# Substitutions in a minibinder for a Bacteroidota arsenate reductase

The starting design is a 68-residue minibinder that lays two helices against its target, a glutaredoxin-dependent arsenate reductase from Bacteroidota. All structures and binding outcomes here are computed predictions, and none comes from an experiment.

Target: MVVYHNPKCRKSRAGLEYVRKHDPSATVVEYIREGISPEEVKKLISMLGIRPVELVRTQEDYYRENLKDTHPSDEEWYHILAENPRLIRRPVVVSNGKAVIADPPEKAGIFFNNQ

Starting design: MSKEEKRRHKRMKKILRKIIKILYKIDDRLLTMAEKSSSPEEKAELYAMMDIVEEMMPILQEIIGLLQ

Modelled complex:
């Protein structure tokens, strides 16, 4: 299980805490500090089963000023998010080829509920 | 809106973006301190300070959004 995490974000810390309570061995990717490739963004969006814009924090100034009235292609979105990783909604929890945005944290509960 | 007003708004947005960059730098230092600390009480205080800084971000972003 992998958690894409921003430690500066309270909601991201809450989601990671929830995941680690259930899976203490969960690994962390600090995607802003480490960087994230367009290919990795594409994989996340595919596993989430969403449109790229649904991974975007639309309250961000960069989005409002540069993207709000535009229609980027999926490939353009992968590059935009890789170049501007603060735009990425977080935390993203990945398990067995599936992903969820764990905000609220309990959305990651799907990975721990085998009933 | 006049040309001069648009230039003033563009400058105001630039100033606000500089403030946001300074806040990011503050967050970086707070996070580094929290990660290095072995005191749970100190870590909690540093995360609380980051939470205060992060509360300012949407306020500044909203002000930028009101400027044209």
């Amino acid at each position: 299980m992998v958690v894409y995490h921003n430690p500066k974000c309270r909601k991201s810390r809450a989601g990671l805490e929830y995941v680690r309570k259930h899976d203490p061995s969960a690994t962390v990717v600090e995607y802003i500090r480490e960087g994230i490739s367009p290919e990795e963004v594409k994989k996340l969006i595919s596993m989430l089963g969403i449109r790229p814009v649904e991974l975007v924090r639309t309250q961000e100034d960069y989005y409002r000023e540069n993207l709000k009235d535009t229609h980027p292609s999926d490939e353009e979105w992968y590059h935009i998010l890789a170049e501007n990783p603060r735009l990425i909604r977080r935390p993203v929890v990945v398990s067995n080829g599936k992903a969820v945005i764990a905000d609220p944290p309990e959305k990651a509960g799907i990975f721990f509920n085998n009933q | 809106m006049s040309k001069e007003e648009k230039r003033r708004h563009k400058r105001m947005k630039k100033i606000l973006r500089k403030i946001i960059k300074i806040l990011y730098k503050i967050d970086d230092r707070l996070l580094t301190m929290a990660e290095k600390s072995s005191s749970p009480e100190e870590k909690a205080e540093l995360y609380a300070m980051m939470d205060i800084v992060e509360e300012m971000m949407p306020i500044l972003q909203e002000i930028i959004g009101l400027l044209q």

On binder helix 1, K13 and R17 form salt bridges with target E65, and R17 also with D61. Further along, binder Y24 rests on target R86, binder D27, D28 and L31 gather around the target's P7–K8 loop, and binder E35 pairs with target R33. On helix 2, Y47 and D51 meet the target's R10–R13 patch, while Q61 and I64 meet target E60, D61 and R64. Each variant is made from the best design so far, called the parent, and compared with it.

Problem 1. Is Y24→R predicted to improve or spoil binding? Solution. It is predicted to improve it, and the variant becomes the parent. Like tyrosine, arginine at this helix 1 position lies against target R86, though it now brings like charges together. The acidic target residues E60 and D61 nearby may more than compensate.

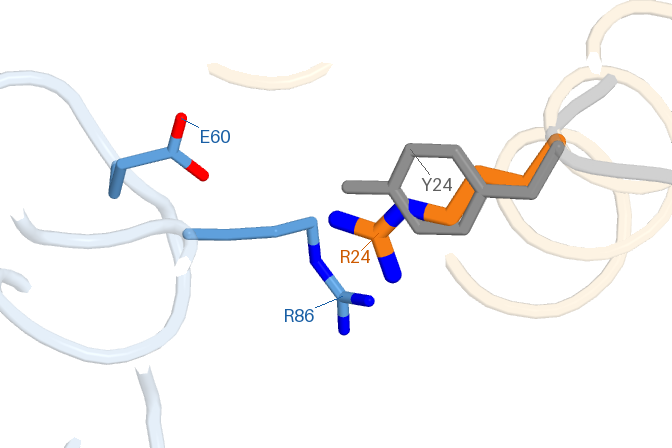
Y24→R beside target E60 and R86, with the old side chain gray, the new one orange and target residues blue. Here and below, any dashes link polar atoms that lie close in one sampled model; a bond that most other predictions lack is treated as absent in the text.

Problem 2. Hypothetically, would K13→R make predicted binding worse or better? Solution. Better, so it is kept. The salt bridge from helix 1 to target E65 persists, and binder R24 gains one to target D61. Arginine's broad charged group may hold the glutamate in a way that seats the helix better.

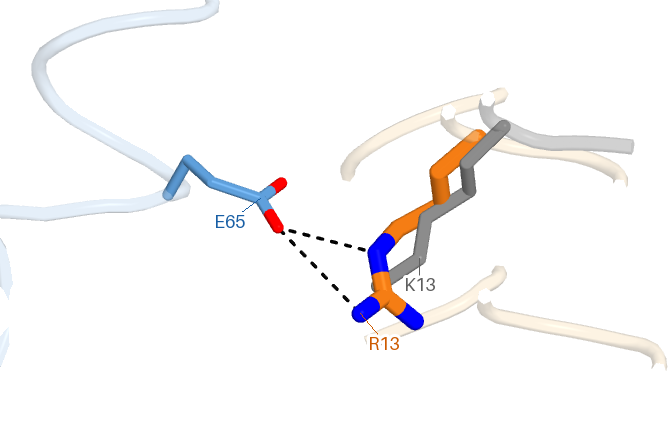
K13→R with target E65.

Problem 3. Suppose R13→F, R24→H and M50→F were present. Would the modelled binder be poorer? Solution. Yes, far poorer, with no reliable placement on the target. In the parent, binder R13 pairs with target E65, binder R24 with target E60 and D61, and M50 on helix 2 leans on target K8. Losing the positive charges is a plausible cause, though a rigid ring at position 50 could contribute.

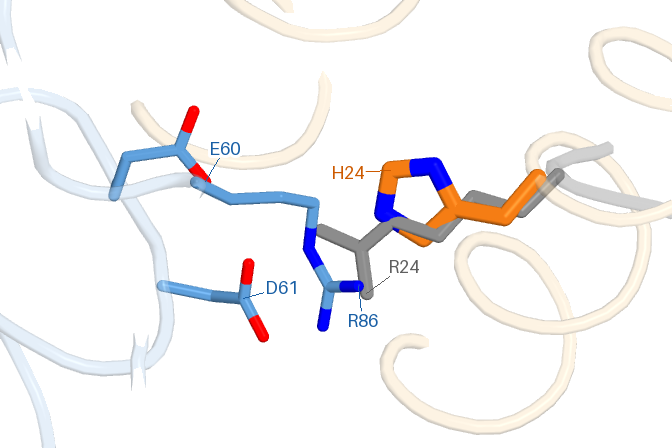
R24→H with target E60, D61 and R86, the variant overlaid on the parent's pose.

Problem 4. Does D27→A tend to help or harm predicted binding? Solution. It harms it. The aspartate on helix 1 rests against target K8, which alanine only grazes. Binder L31 and E54 pick up contact with that lysine and binder R17 pairs with target D61, but binder R24 and Q61 lose their bonds to D61. The cost may lie in this rearrangement.

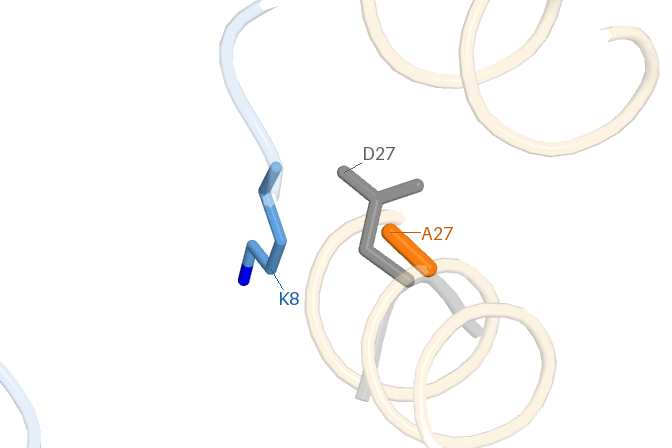
D27→A with target K8.

Problem 5. Would R24→K, L31→V and E35→L together make the computed binding worse or better? Solution. Far worse, and the model finds no convincing pose. Lysine keeps the charge facing target E60 and D61 but offers fewer hydrogen bonds, valine shortens the side chain touching target P7, and leucine cannot pair with target R33. Any of these helix 1 changes could be responsible.

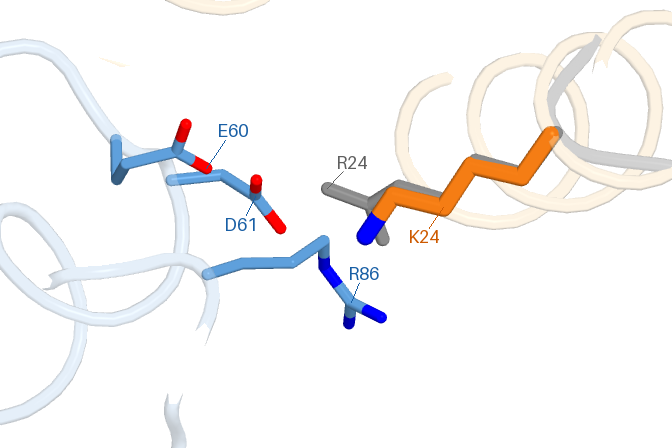
R24→K with target E60, D61 and R86, the variant overlaid on the parent's pose.

Problem 6. Suppose the binder carried L16→A and Q68→S. Would it be a poorer binder in the prediction? Solution. No, a better one, and both are carried forward. Position 16 on helix 1 has no lasting target contact either way. At the binder's tail, serine gives up glutamine's hydrogen bond to target E65 and just brushes R64 and E65, while binder I64 settles on target D61. These contacts do not clearly explain the gain.

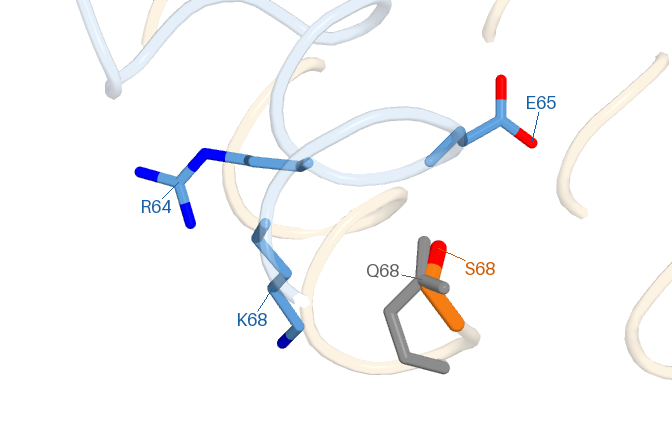
Q68→S with target R64, E65 and K68.

Problem 7. Are M57→I, P58→N and E62→D expected to improve or spoil binding? Solution. They are expected to improve it, giving a new parent. Binder E62 scarcely reaches target R64, whereas D62 forms a salt bridge with it. Binder Q61 adds a backbone hydrogen bond to R64, and binder I64 leaves target D61 and E65. Positions 57 and 58 make no steady target contact, but removing proline may relax helix 2, so the credit cannot be assigned to one substitution.

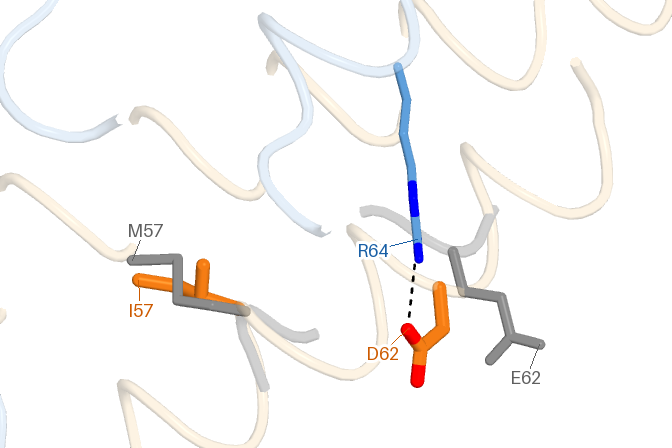
E62→D and M57→I with target R64.

Problem 8. In this parent, would D27→A make modelled binding worse or better? Solution. Neither. Alanine now keeps the contact with target K8, and binder L31 joins it. Set beside variant 4, this suggests that the value of D27 depends on the rest of the binder.

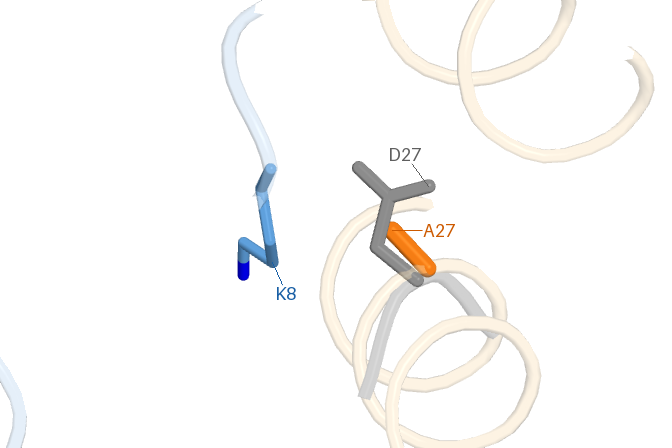
D27→A beside target K8.

Problem 9. Suppose D27→A came with E45→D. Would predicted binding be poorer? Solution. No, about as good as before. Alanine makes only glancing contact with target K8, and position 45 on helix 2 stays clear of the target. Full contact from position 27 appears dispensable in this parent.

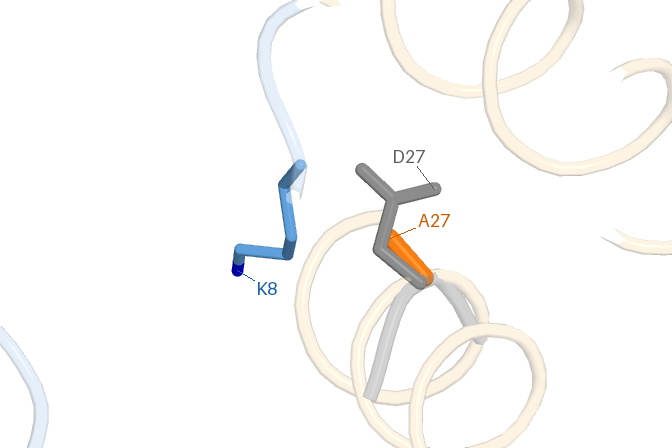
D27→A near target K8.

Problem 10. Does E45→D alone improve or spoil computed binding? Solution. It seems to do neither. The side chain shortens but keeps its charge, and neither form engages the target.

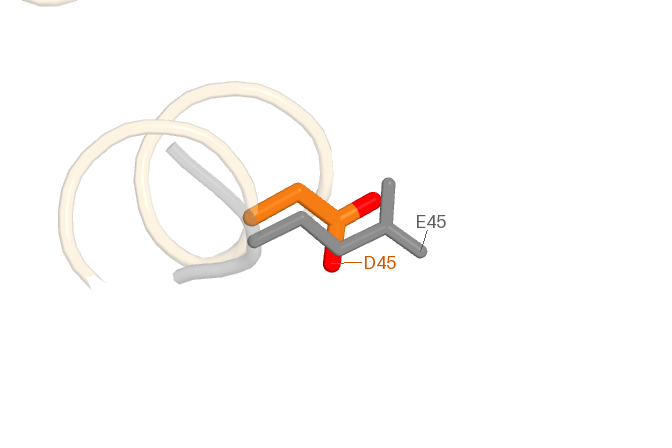
E45→D, with no target residue near enough to draw.

Problem 11. Hypothetically, would D27→N with E35→Q be worse or better for predicted binding? Solution. Worse. Asparagine hardly meets target K8. Glutamine escapes the like charge of target E30 but loses the salt bridge to R33, only skimming P7 and E30. Since this parent tolerates alanine at 27, the lost bridge is the likelier cause, though it is not tested alone.

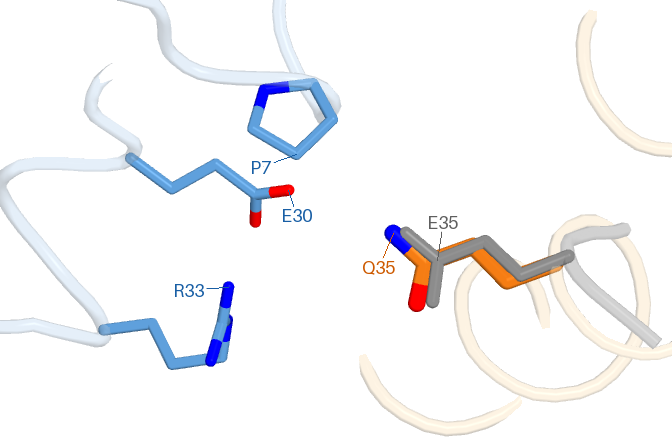
E35→Q with target P7, E30 and R33.

Problem 12. Suppose D51→E were present. Would the modelled binder be poorer? Solution. Yes, poorer. Both acids lie against target R10 and pair with target R13. Elsewhere, binder I20 loses contact with target D61, while binder I64 gains D61 and E65. The extra methylene may preserve the local pairing by nudging helix 2 and shifting the fit.

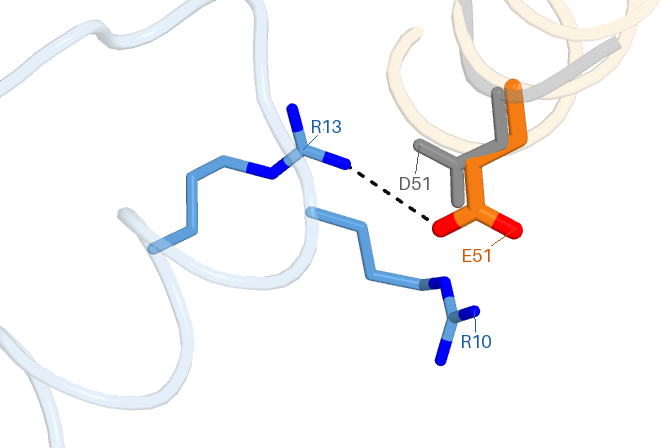
D51→E with target R10 and R13.

Problem 13. Is A34→V expected to help or harm binding? Solution. The prediction is about unchanged. Although it neighbors binder E35 on helix 1, position 34 makes no steady target contact, and the added bulk seems to be accommodated.

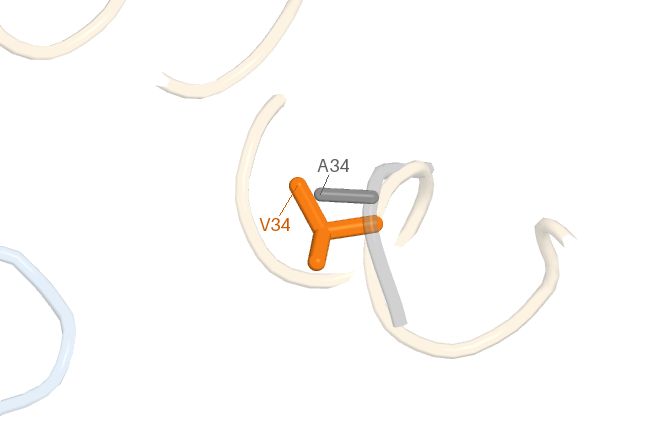
A34→V, with no target residue near enough to draw.

Problem 14. Would I20→V and D28→E make computed binding worse or better? Solution. Worse. On helix 1, the smaller valine loses isoleucine's contact with target D61. Glutamate keeps the salt bridge to target K8, and binder L31 now touches that lysine too. Either lost packing or the longer acid could be the cause.

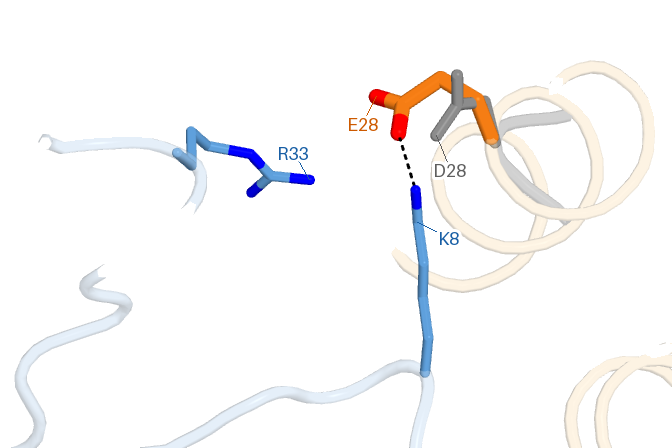
D28→E with target K8 and R33.

Problem 15. Suppose R24→E, E35→W and Q61→I were present. Would the predicted binder be poorer? Solution. Yes, far poorer, and it sits in a different pose. Binder E24 loses arginine's salt bridges to target E60 and D61, which would likely repel it. Binder I61 loses glutamine's hydrogen bonds to target E60, D61 and R64. Tryptophan leaves target R33 to lie on A14, P104 and P105 and hydrogen-bond to D103, which apparently does not make up for the losses.

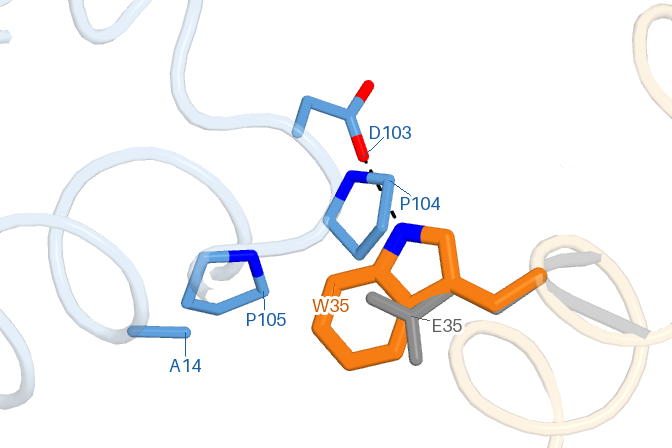
E35→W with target A14, D103, P104 and P105, the parent overlaid on the new pose.

Problem 16. Is L31→R predicted to improve or spoil binding? Solution. It is predicted to spoil it badly, leaving no dependable pose. Leucine on helix 1 covers the nonpolar ring of target P7. Arginine probably suits that surface poorly and brings positive charge close to target K8 and R33.

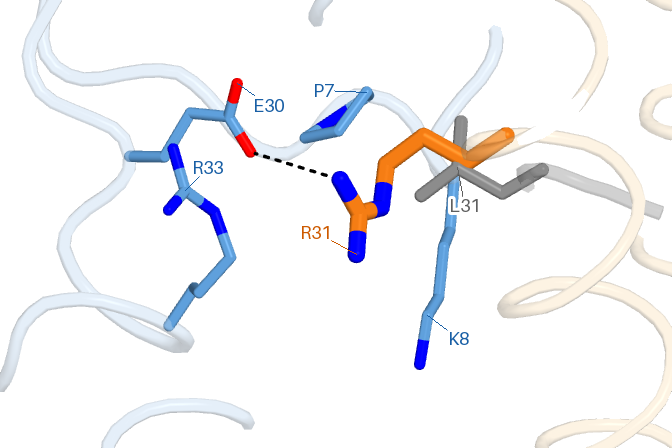
L31→R with target P7, K8, E30 and R33.

The best design overall is variant 7, carrying K13→R, L16→A, Y24→R, M57→I, P58→N, E62→D and Q68→S. It is predicted to bind far better than the start, with a confidently modelled interface.

Final design: MSKEEKRRHKRMRKIARKIIKILRKIDDRLLTMAEKSSSPEEKAELYAMMDIVEEMINILQDIIGLLS

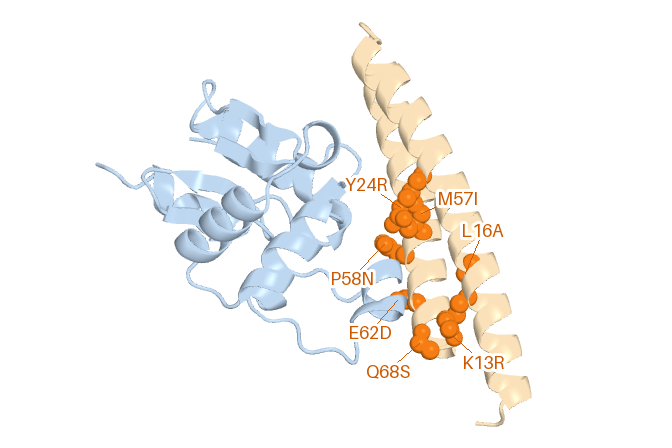
The final complex, with the target pale blue, the binder pale orange and side chains that differ from the start as orange spheres.

For this target, the predictions favor a binder whose charges complement each patch. Facing the target's acidic E60, D61 and E65, they favor arginine at binder positions 13 and 24, supported by R17, the packing of I20 and the hydrogen bonds of Q61. Facing its basic residues, they favor acids: binder D28 for target K8, E35 for R33, D51 for R13 and D62 for R64. Binder L31 supplies nonpolar cover for target P7, while Y47 and M50 rest on target R13 and K8.

Binder positions 34 and 45 accept conservative changes, and 27 accepts alanine in the final design. The predictions argue against arginine at 31 and a longer acid at 51. They also discourage removing the charges at 13, 24 and 35 or shrinking I20, although that evidence comes from combined substitutions.